# Substitutions in an antibody Fv directed at Bacillus CGEA protein

The target, CGEA protein from Bacillus: MFLCNLFGCSGTACHIFKNLLPGTVVTVTGKSGNIIGPATFTDFDANSCTVTLVEEISVSPPTTSVTKISCKEIESVTFII

The starting Fv, numbered sequentially along each chain: VH: QVQLQESGGGLVNLGGSMTLSCVASGFTFDNAFMSWVRQTPEKTLELVAAIIGVGDSTYYPDTLKGRVTISRDNAKKTLYLQMSSLNFEDTALYYCARIHSTYLPVEYWGQGTTVTVSS VL: DIELTQSPPSLPVSLGDQVSISCRSSQSHLYLNGIYFLHWYLQKPGQSPKLVIYKNSDRASGVPDRFSGSGSGTDFTLKISRVAAEDLGLYFCSQSLQLSLTFGSGTKLEIK

This is the structural model for those sequences.
Amino acid sequence: MFLCNLFGCSGTACHIFKNLLPGTVVTVTGKSGNIIGPATFTDFDANSCTVTLVEEISVSPPTTSVTKISCKEIESVTFII
Amino acid sequence: QVQLQESGGGLVNLGGSMTLSCVASGFTFDNAFMSWVRQTPEKTLELVAAIIGVGDSTYYPDTLKGRVTISRDNAKKTLYLQMSSLNFEDTALYYCARIHSTYLPVEYWGQGTTVTVSS
Amino acid sequence: DIELTQSPPSLPVSLGDQVSISCRSSQSHLYLNGIYFLHWYLQKPGQSPKLVIYKNSDRASGVPDRFSGSGSGTDFTLKISRVAAEDLGLYFCSQSLQLSLTFGSGTKLEIK
């Protein structure tokens, strides 16, 4: 079953993540002022507008943290091209 | 403690194919960023392939695209490298490696498995 | 591709010397938010490479404080203030932009 949806992932941050290569290290600032990063961008789900960011939180043993955030809640994205 | 053990190297004919394996322990494999890095007889280090831990996106250098494939089996905690159309420049010591997920250095290296391409 | 040029390719030393190894990047794009994505490895004879310095200046776990990294822009330096026998081997700089890992040509640190 295929449903037509009038709402997409709109806005500057969503457009950036639609085109960003997985493996890019980013720092994002959320609309509430919260900062996530440096973290590695790993996945963008266009159905839910969800960005997945991964970071290392421990060195012994190596431990990763996975953050999922709506691209609609991101105010700015900083990364190297 | 982190351990990475490669296997599957050996002698292979020019134009041939082979698969390398790496069994990992000491960390949560499912989320890990992993790679294969090779060292040529001239001691040059080269990335062969990488796979990120969430979403399993892969990266290949342009010179290797189309003839190498990185994959993993999370249940077996095993990383794979499939190579085809092997040429003399593929002769190297192949390391399994874990990449730090934030700043992306290679943090842990295996002992390596040697691939020798002969005619 | 980012190219990393190391110098010198070979560096003969006496134990106790202070030495510097240079790494030059073809691009200045190794920097984000005060962090350089440039790293240093040591490969001792007969061993796998091991991380020594990451993020230009941070020592990896267990690395003695006689190792320091510095630099900015395109020019980076690894310094060893008092070379010990366990410091001998092949040094590589590396960059890690977008999993596009590249490595310098190497500098061999060896006894005169």
């Amino acid at each position: 079953m295929f449903l037509c949806n009038l709402f997409g992932c709109s806005g500057t941050a969503c457009h950036i993540f639609k085109n960003l290569l997985p493996g890019t290290v980013v720092t994002v600032t959320g609309k509430s002022g919260n900062i996530i990063g440096p973290a590695t961008f790993t996945d963008f789900d266009a159905n839910s507008c969800t960005v997945t960011l991964v970071e290392e939180i421990s060195v012994s043993p190596p431990t990763t943290s996975v953050t999922k955030i709506s691209c609609k809640e991101i105010e700015s994205v900083t990364f190297i091209i | 403690q982190v351990q990475l053990q490669e296997s599957g190297g050996g002698l292979v004919n020019l134009g041939g194919s082979m698969t390398l394996s790496c069994v990992a322990s000491g960390f949560t494999f499912d989320n890990a960023f992993m790679s294969w890095v090779r060292q040529t007889p001239e001691k040059t280090l080269e990335l062969v392939a990488a796979i990120i831990g969430v979403g399993d996106s892969t990266y290949y250098p342009d010179t290797l695209k189309g003839r190498v494939t990185i994959s993993r089996d999370n249940a077996k905690k095993t990383l794979y490298l499939q190579m085809s159309s092997l040429n003399f420049e593929d002769t190297a010591l192949y390391y399994c490696a874990r990449i730090h997920s934030t700043y992306l250095p290679v943090e842990y290296w295996g002992q390596g498995t040697t691939v020798t391409v002969s005619s | 591709d980012i190219e990393l040029t190391q110098s010198p390719p070979s560096l003969p030393v006496s134990l106790g010397d202070q030495v510097s190894i240079s790494c030059r990047s073809s691009q200045s794009h190794l920097y984000l938010n005060g962090i350089y994505f440039l790293h240093w490895y040591l490969q001792k004879p007969g061993q796998s490479p091991k991380l020594v310095i990451y993020k230009n200046s941070d020592r990896a776990s267990g690395v003695p404080d006689r190792f320091s990294g510095s630099g900015s822009g395109t020019d980076f330096t690894l310094k060893i203030s008092r070379v010990a026998a366990e410091d001998l081997g092949l040094y590589f700089c590396s960059q890690s932009l977008q999993l596009s890992l590249t490595f310098g040509s190497g500098t061999k640190l060896e006894i005169k």

Every structure and binding outcome here is computed, and none has been measured.

## Heavy-chain F33Y/I52V with light-chain L32H

Due to F33Y/I52V/L32H, the interaction is predicted to be undermined. In the parent sequence, heavy-chain F33 rests against target T40, T42 and V54, heavy-chain I52 against P22 and T42, and light-chain L32 against T78. Added polarity or lost bulk may disturb this packing, but the variant cannot be placed reliably.

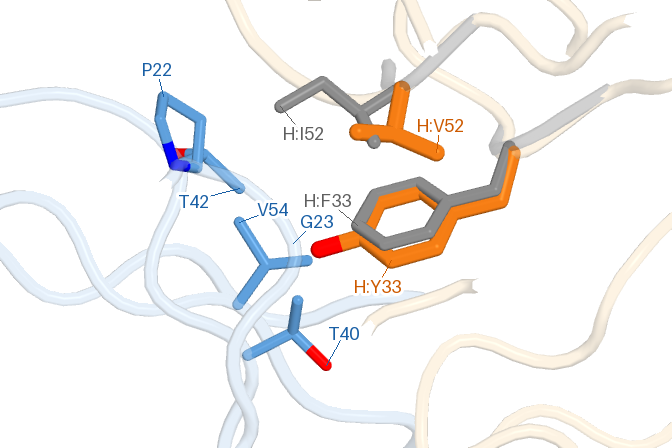
Heavy-chain F33Y/I52V overlaid on the parent pose near target P22, T40, T42 and V54, with old side chains gray, new ones orange and target residues blue. These views use one predicted model apiece and draw its polar contacts as dashes; some don't hold up in repeat predictions, and the text doesn't count them.

## Light-chain H29F/L97E

For the H29F/L97E variant, predicted binding deteriorates. Light-chain L97 originally lies against target I80, which H29 only grazes. A carboxylate plausibly suits this hydrophobic neighbor poorly, although no dependable pose emerges and neither substitution is isolated.

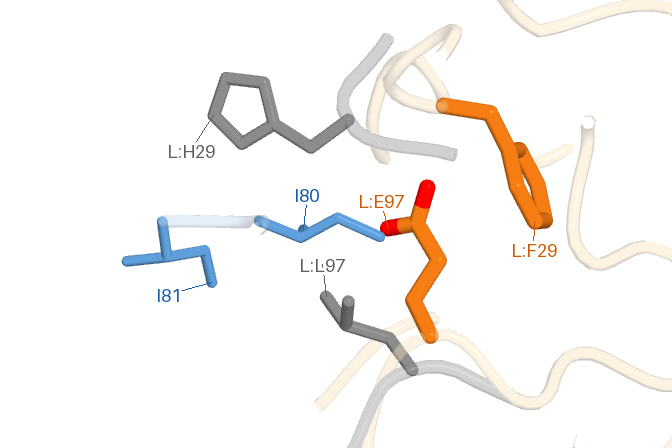
Light-chain H29F/L97E beside target I80 and I81.

## Heavy-chain S101A

It would seem that S101A leaves predicted affinity far higher. In heavy-chain CDR3, alanine keeps the backbone hydrogen bonds to target T40 and E56 while giving up the serine side chain's bonds to E56. The hydroxyl may cost more to desolvate than those bonds repay. This variant becomes the parent sequence.

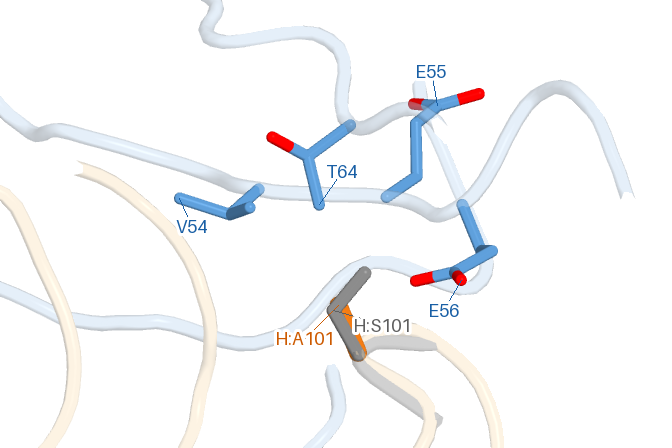
Heavy-chain S101A near target V54, E55, E56 and T64.

## Light-chain L32Y/N33E

With L32Y/N33E, the modelled interaction is essentially undisturbed. Neither light-chain position has a stable contact in the current parent sequence. Y32 now hydrogen-bonds to target V26, T27 and T78 and lies among P38, F79 and I80, while E33 bonds to T27. The cost of burying polar groups may offset these contacts, and the pair is not retained.

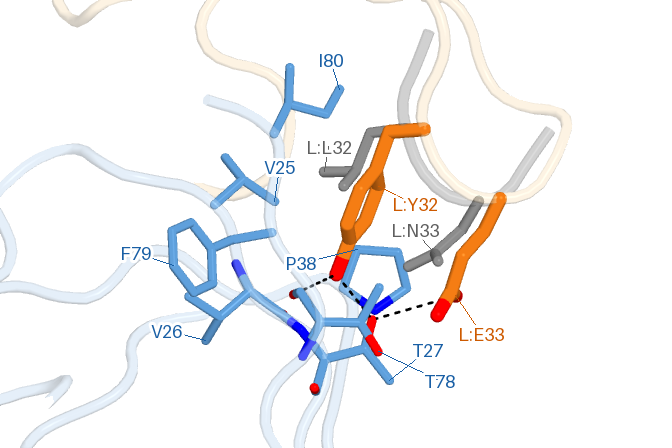
Light-chain L32Y/N33E near target V26, T27, T78 and I80.

## Light-chain Q98N

For the Q98N variant, predicted binding persists about unchanged. The shorter light-chain amide still touches target T24 and adds a hydrogen bond to the V25 backbone. Either length appears acceptable, and the parent sequence stands.

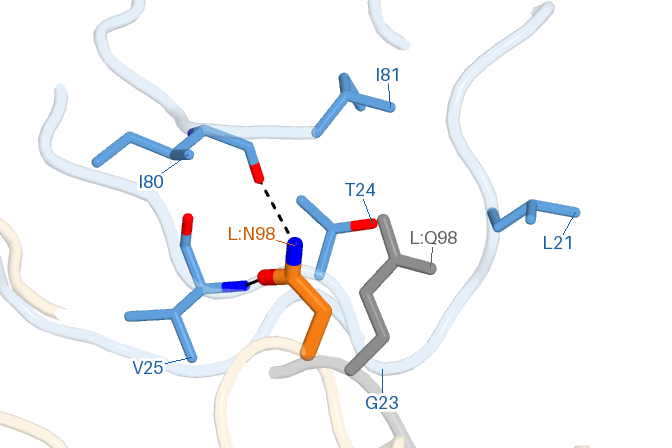
Light-chain Q98N near target T24, V25 and I80.

## Heavy-chain F27Y/H100R with light-chain L30F

It would seem that F27Y/H100R/L30F leaves predicted affinity far lower. Beforehand, heavy-chain F27 meets target P62, heavy-chain H100 meets E56, and light-chain L30 skims I80. Arginine might complement E56, yet the variant has no credible pose. All three replacements are larger, so crowding is possible.

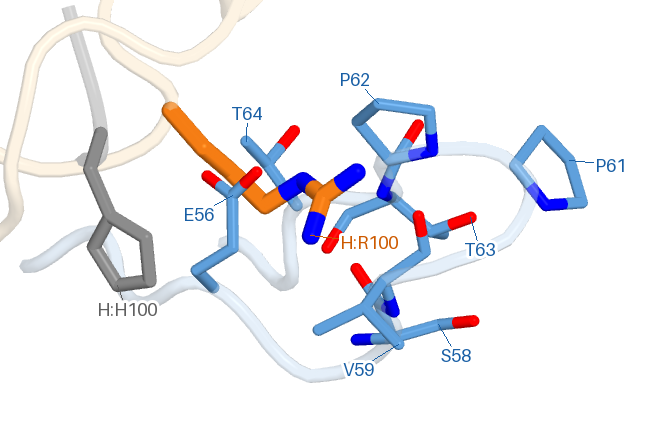
Heavy-chain H100R overlaid on the parent pose near target E56, V59 and P62.

## Heavy-chain F33V with light-chain L30Q

Due to F33V/L30Q, the modelled interaction is severely undermined, and its geometry becomes uncertain. Valine probably cannot cover target T40, T42 and V54 as the heavy-chain phenylalanine does. Light-chain L30 makes only a marginal contact with I80, but its replacement may also contribute.

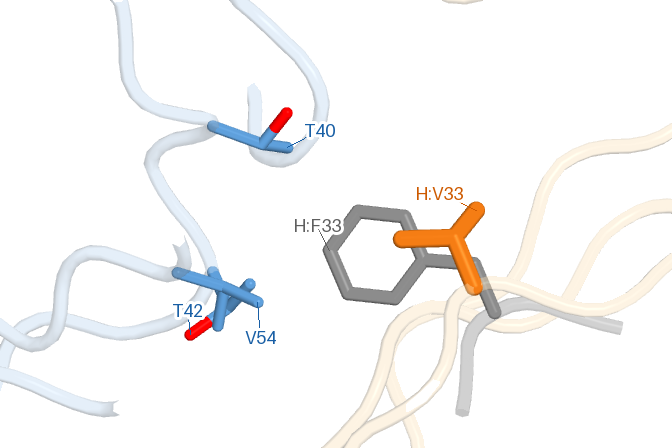
Heavy-chain F33V facing target T40, T42 and V54.

## Heavy-chain S57T/A101P

For the S57T/A101P variant, predicted binding deteriorates sharply, leaving no trustworthy pose. In the parent sequence, heavy-chain S57 touches target P22 and bonds to the T42 backbone, while A101 makes backbone bonds to T40 and E56. Proline lacks an amide hydrogen and constrains the loop, making it a plausible cause, though threonine's branching could also matter.

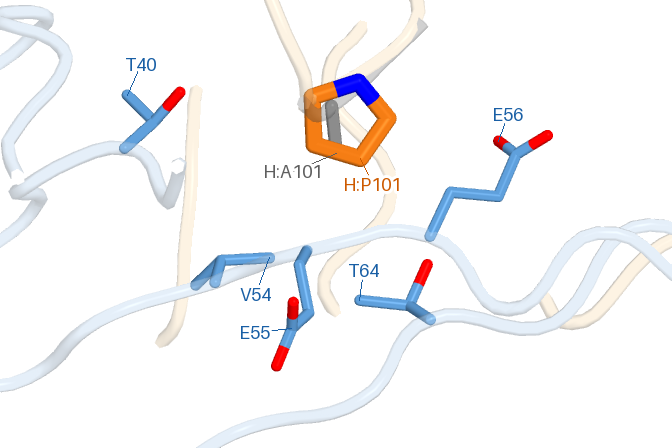
Heavy-chain A101P near target T40, V54 and E56.

## Heavy-chain H100Y with light-chain Y31V/L99I

It would seem that H100Y/Y31V/L99I leaves predicted affinity lower. Heavy-chain Y100 keeps the histidine's contact with target E56 and also reaches V59. Light-chain position 31 still only brushes I80, and position 99 still meets G23. These contacts do not explain the decline.

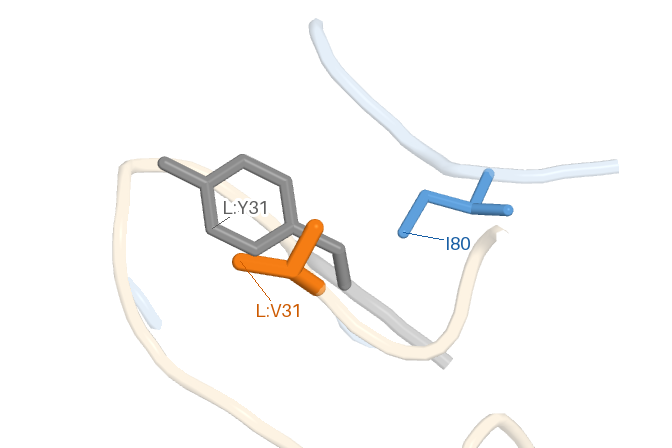
Light-chain Y31V beside target I80.

## Light-chain Y31L

Due to Y31L alone, the interaction is predicted to weaken. Both light-chain side chains sit at the edge of target I80, and heavy-chain V54 even gains contacts with T42 and T52. The contacts offer no explanation, but the losses with both leucine and valine suggest that tyrosine's ring or hydroxyl matters.

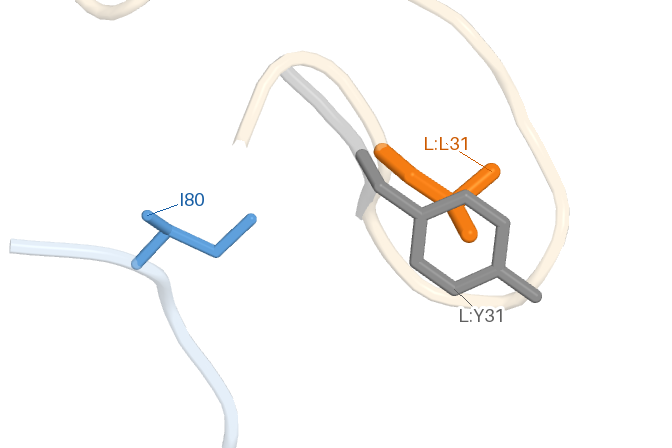
Light-chain Y31L beside target I80.

## Heavy-chain S57N

For the S57N variant, computed binding remains about the same. Like the heavy-chain serine, asparagine touches target P22 and bonds to the T42 backbone. Either small polar residue apparently serves, and serine is kept.

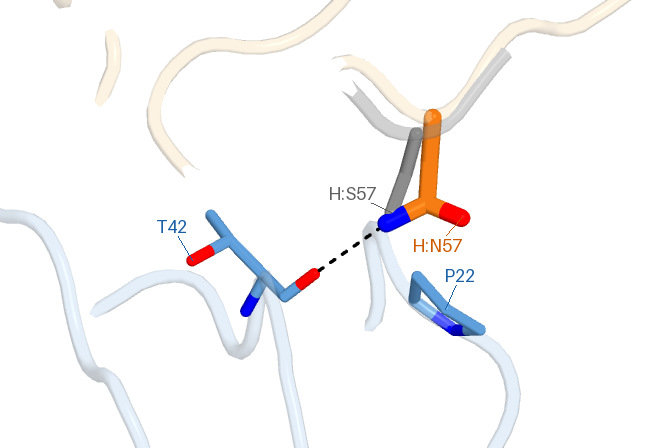
Heavy-chain S57N near target P22 and T42.

## Heavy-chain N31K/L104Q with light-chain Q98N

It would seem that N31K/L104Q/Q98N leaves predicted affinity higher. Heavy-chain K31 settles against target T64, which asparagine scarcely reaches. Heavy-chain Q104 preserves leucine's contact with V25 and adds hydrogen bonds to T40 and the G23 backbone, suggesting that an amide suits this partly polar site. Light-chain N98 bonds to the V25 and I80 backbones. Since Q98N alone is neutral, the gain probably involves the heavy-chain substitutions. All three enter the parent sequence.

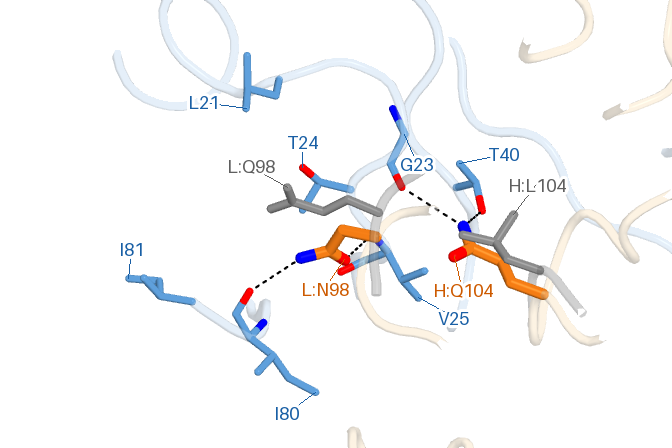
Light-chain Q98N and heavy-chain L104Q near target G23, T24, V25, T40 and I80.

## Heavy-chain V54I

With V54I, the predicted interaction is largely undisturbed. The heavy-chain valine makes a backbone bond to target T42 and contacts target V54 and V66, whereas isoleucine approaches them only loosely. New contacts elsewhere with target V59 and S60 may compensate. Valine is retained.

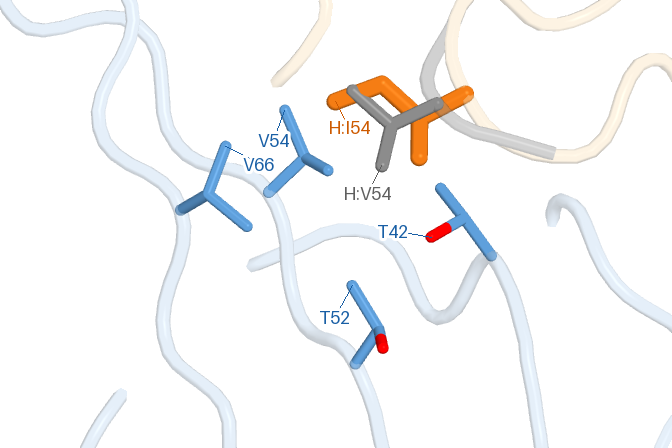
Heavy-chain V54I near target T42, T52, V54 and V66.

## Heavy-chain G53S with light-chain L32G

For the G53S/L32G variant, predicted binding deteriorates. Light-chain glycine forfeits the contact L32 now makes with target T78. Heavy-chain S53 loses glycine's slight contact with T42, and neighboring heavy-chain V54 releases target T42, V54 and V66. A reshaped heavy-chain CDR2, the missing leucine or both could be responsible.

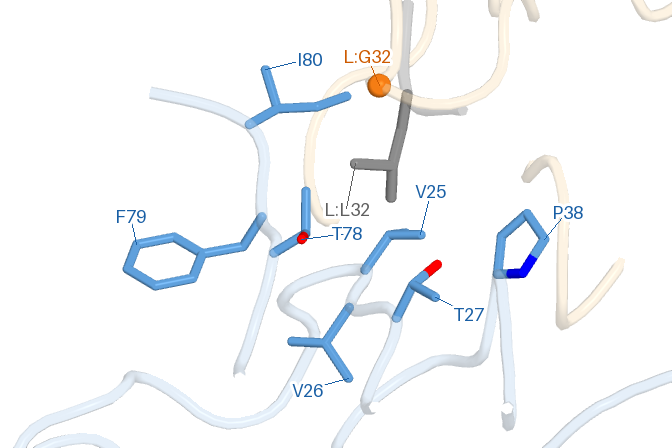
Light-chain L32G near target T27, T78 and I80.

## Heavy-chain E107A/Y108Q

It would seem that E107A/Y108Q leaves predicted affinity higher. Heavy-chain E107 sits near target E56, a like charge, and Y108 lies against P62; neither replacement holds a lasting contact. Relief of repulsion plausibly outweighs the lost packing, although the substitutions are not tested separately. Both are carried forward.

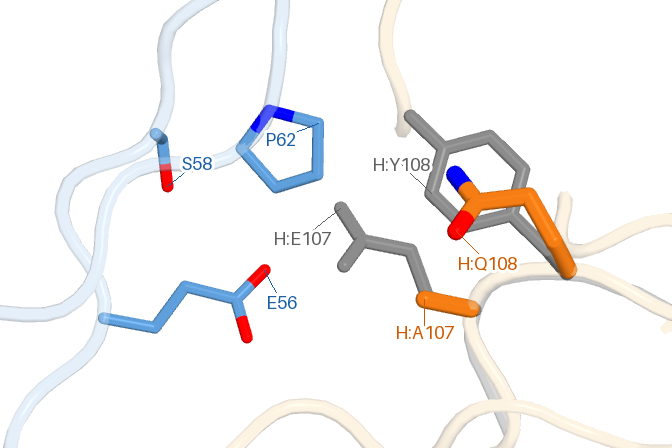
Heavy-chain E107A/Y108Q near target E56, S58 and P62.

## Light-chain F37Y

Following F37Y, the modelled interaction is about as strong as before. Either light-chain ring rests on target V25. Light-chain L32 gains contacts with V25, F79 and I80, while light-chain Y31 loses the hydrogen bonds it makes to V26 and T27 in the current parent sequence. These shifts may cancel, and phenylalanine stays.

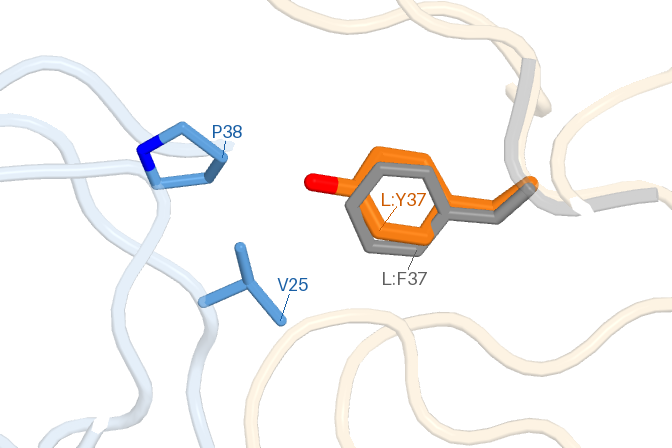
Light-chain F37Y near target V25 and P38.

## The design as a whole

The best design combines heavy-chain N31K/S101A/L104Q/E107A/Y108Q with light-chain Q98N. Its interface is modelled with confidence, and it is predicted to bind far better than the starting Fv.

Its sequence is: VH: QVQLQESGGGLVNLGGSMTLSCVASGFTFDKAFMSWVRQTPEKTLELVAAIIGVGDSTYYPDTLKGRVTISRDNAKKTLYLQMSSLNFEDTALYYCARIHATYQPVAQWGQGTTVTVSS VL: DIELTQSPPSLPVSLGDQVSISCRSSQSHLYLNGIYFLHWYLQKPGQSPKLVIYKNSDRASGVPDRFSGSGSGTDFTLKISRVAAEDLGLYFCSQSLNLSLTFGSGTKLEIK

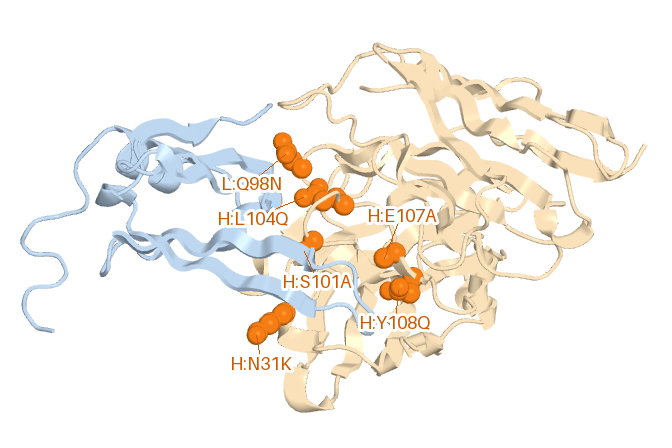
The final complex, with the target pale blue, the binder pale orange and side chains differing from the start as orange spheres.

## What the predictions favor

Around target T40 and E56, the predictions favor a heavy-chain CDR3 that bonds through its backbone, with a small nonpolar alanine at 101, the only substitution that helps when made alone. Heavy-chain R98 supplies a salt bridge to E56, position 107 appears better uncharged, and an amide at 104 reaches G23 and T40.

On the patch formed by target T40, T42 and V54, the favored designs keep heavy-chain F33, flanked by I52, G53 and an aliphatic residue at 54. Serine or asparagine serves at heavy-chain 57, and K31 reaches target T64.

Along target T24 to T27 and near I80, the predictions favor light-chain tyrosine at 31, an aromatic ring at 37, leucine at 97 and an amide at 98.

They disfavor an aliphatic residue at light-chain 31. Less certainly, because the evidence comes from combined substitutions, they argue against proline at heavy-chain 101, replacement of heavy-chain F33, and acidic side chains beside target E56 or I80. Additional contacts alone do not reliably raise predicted affinity.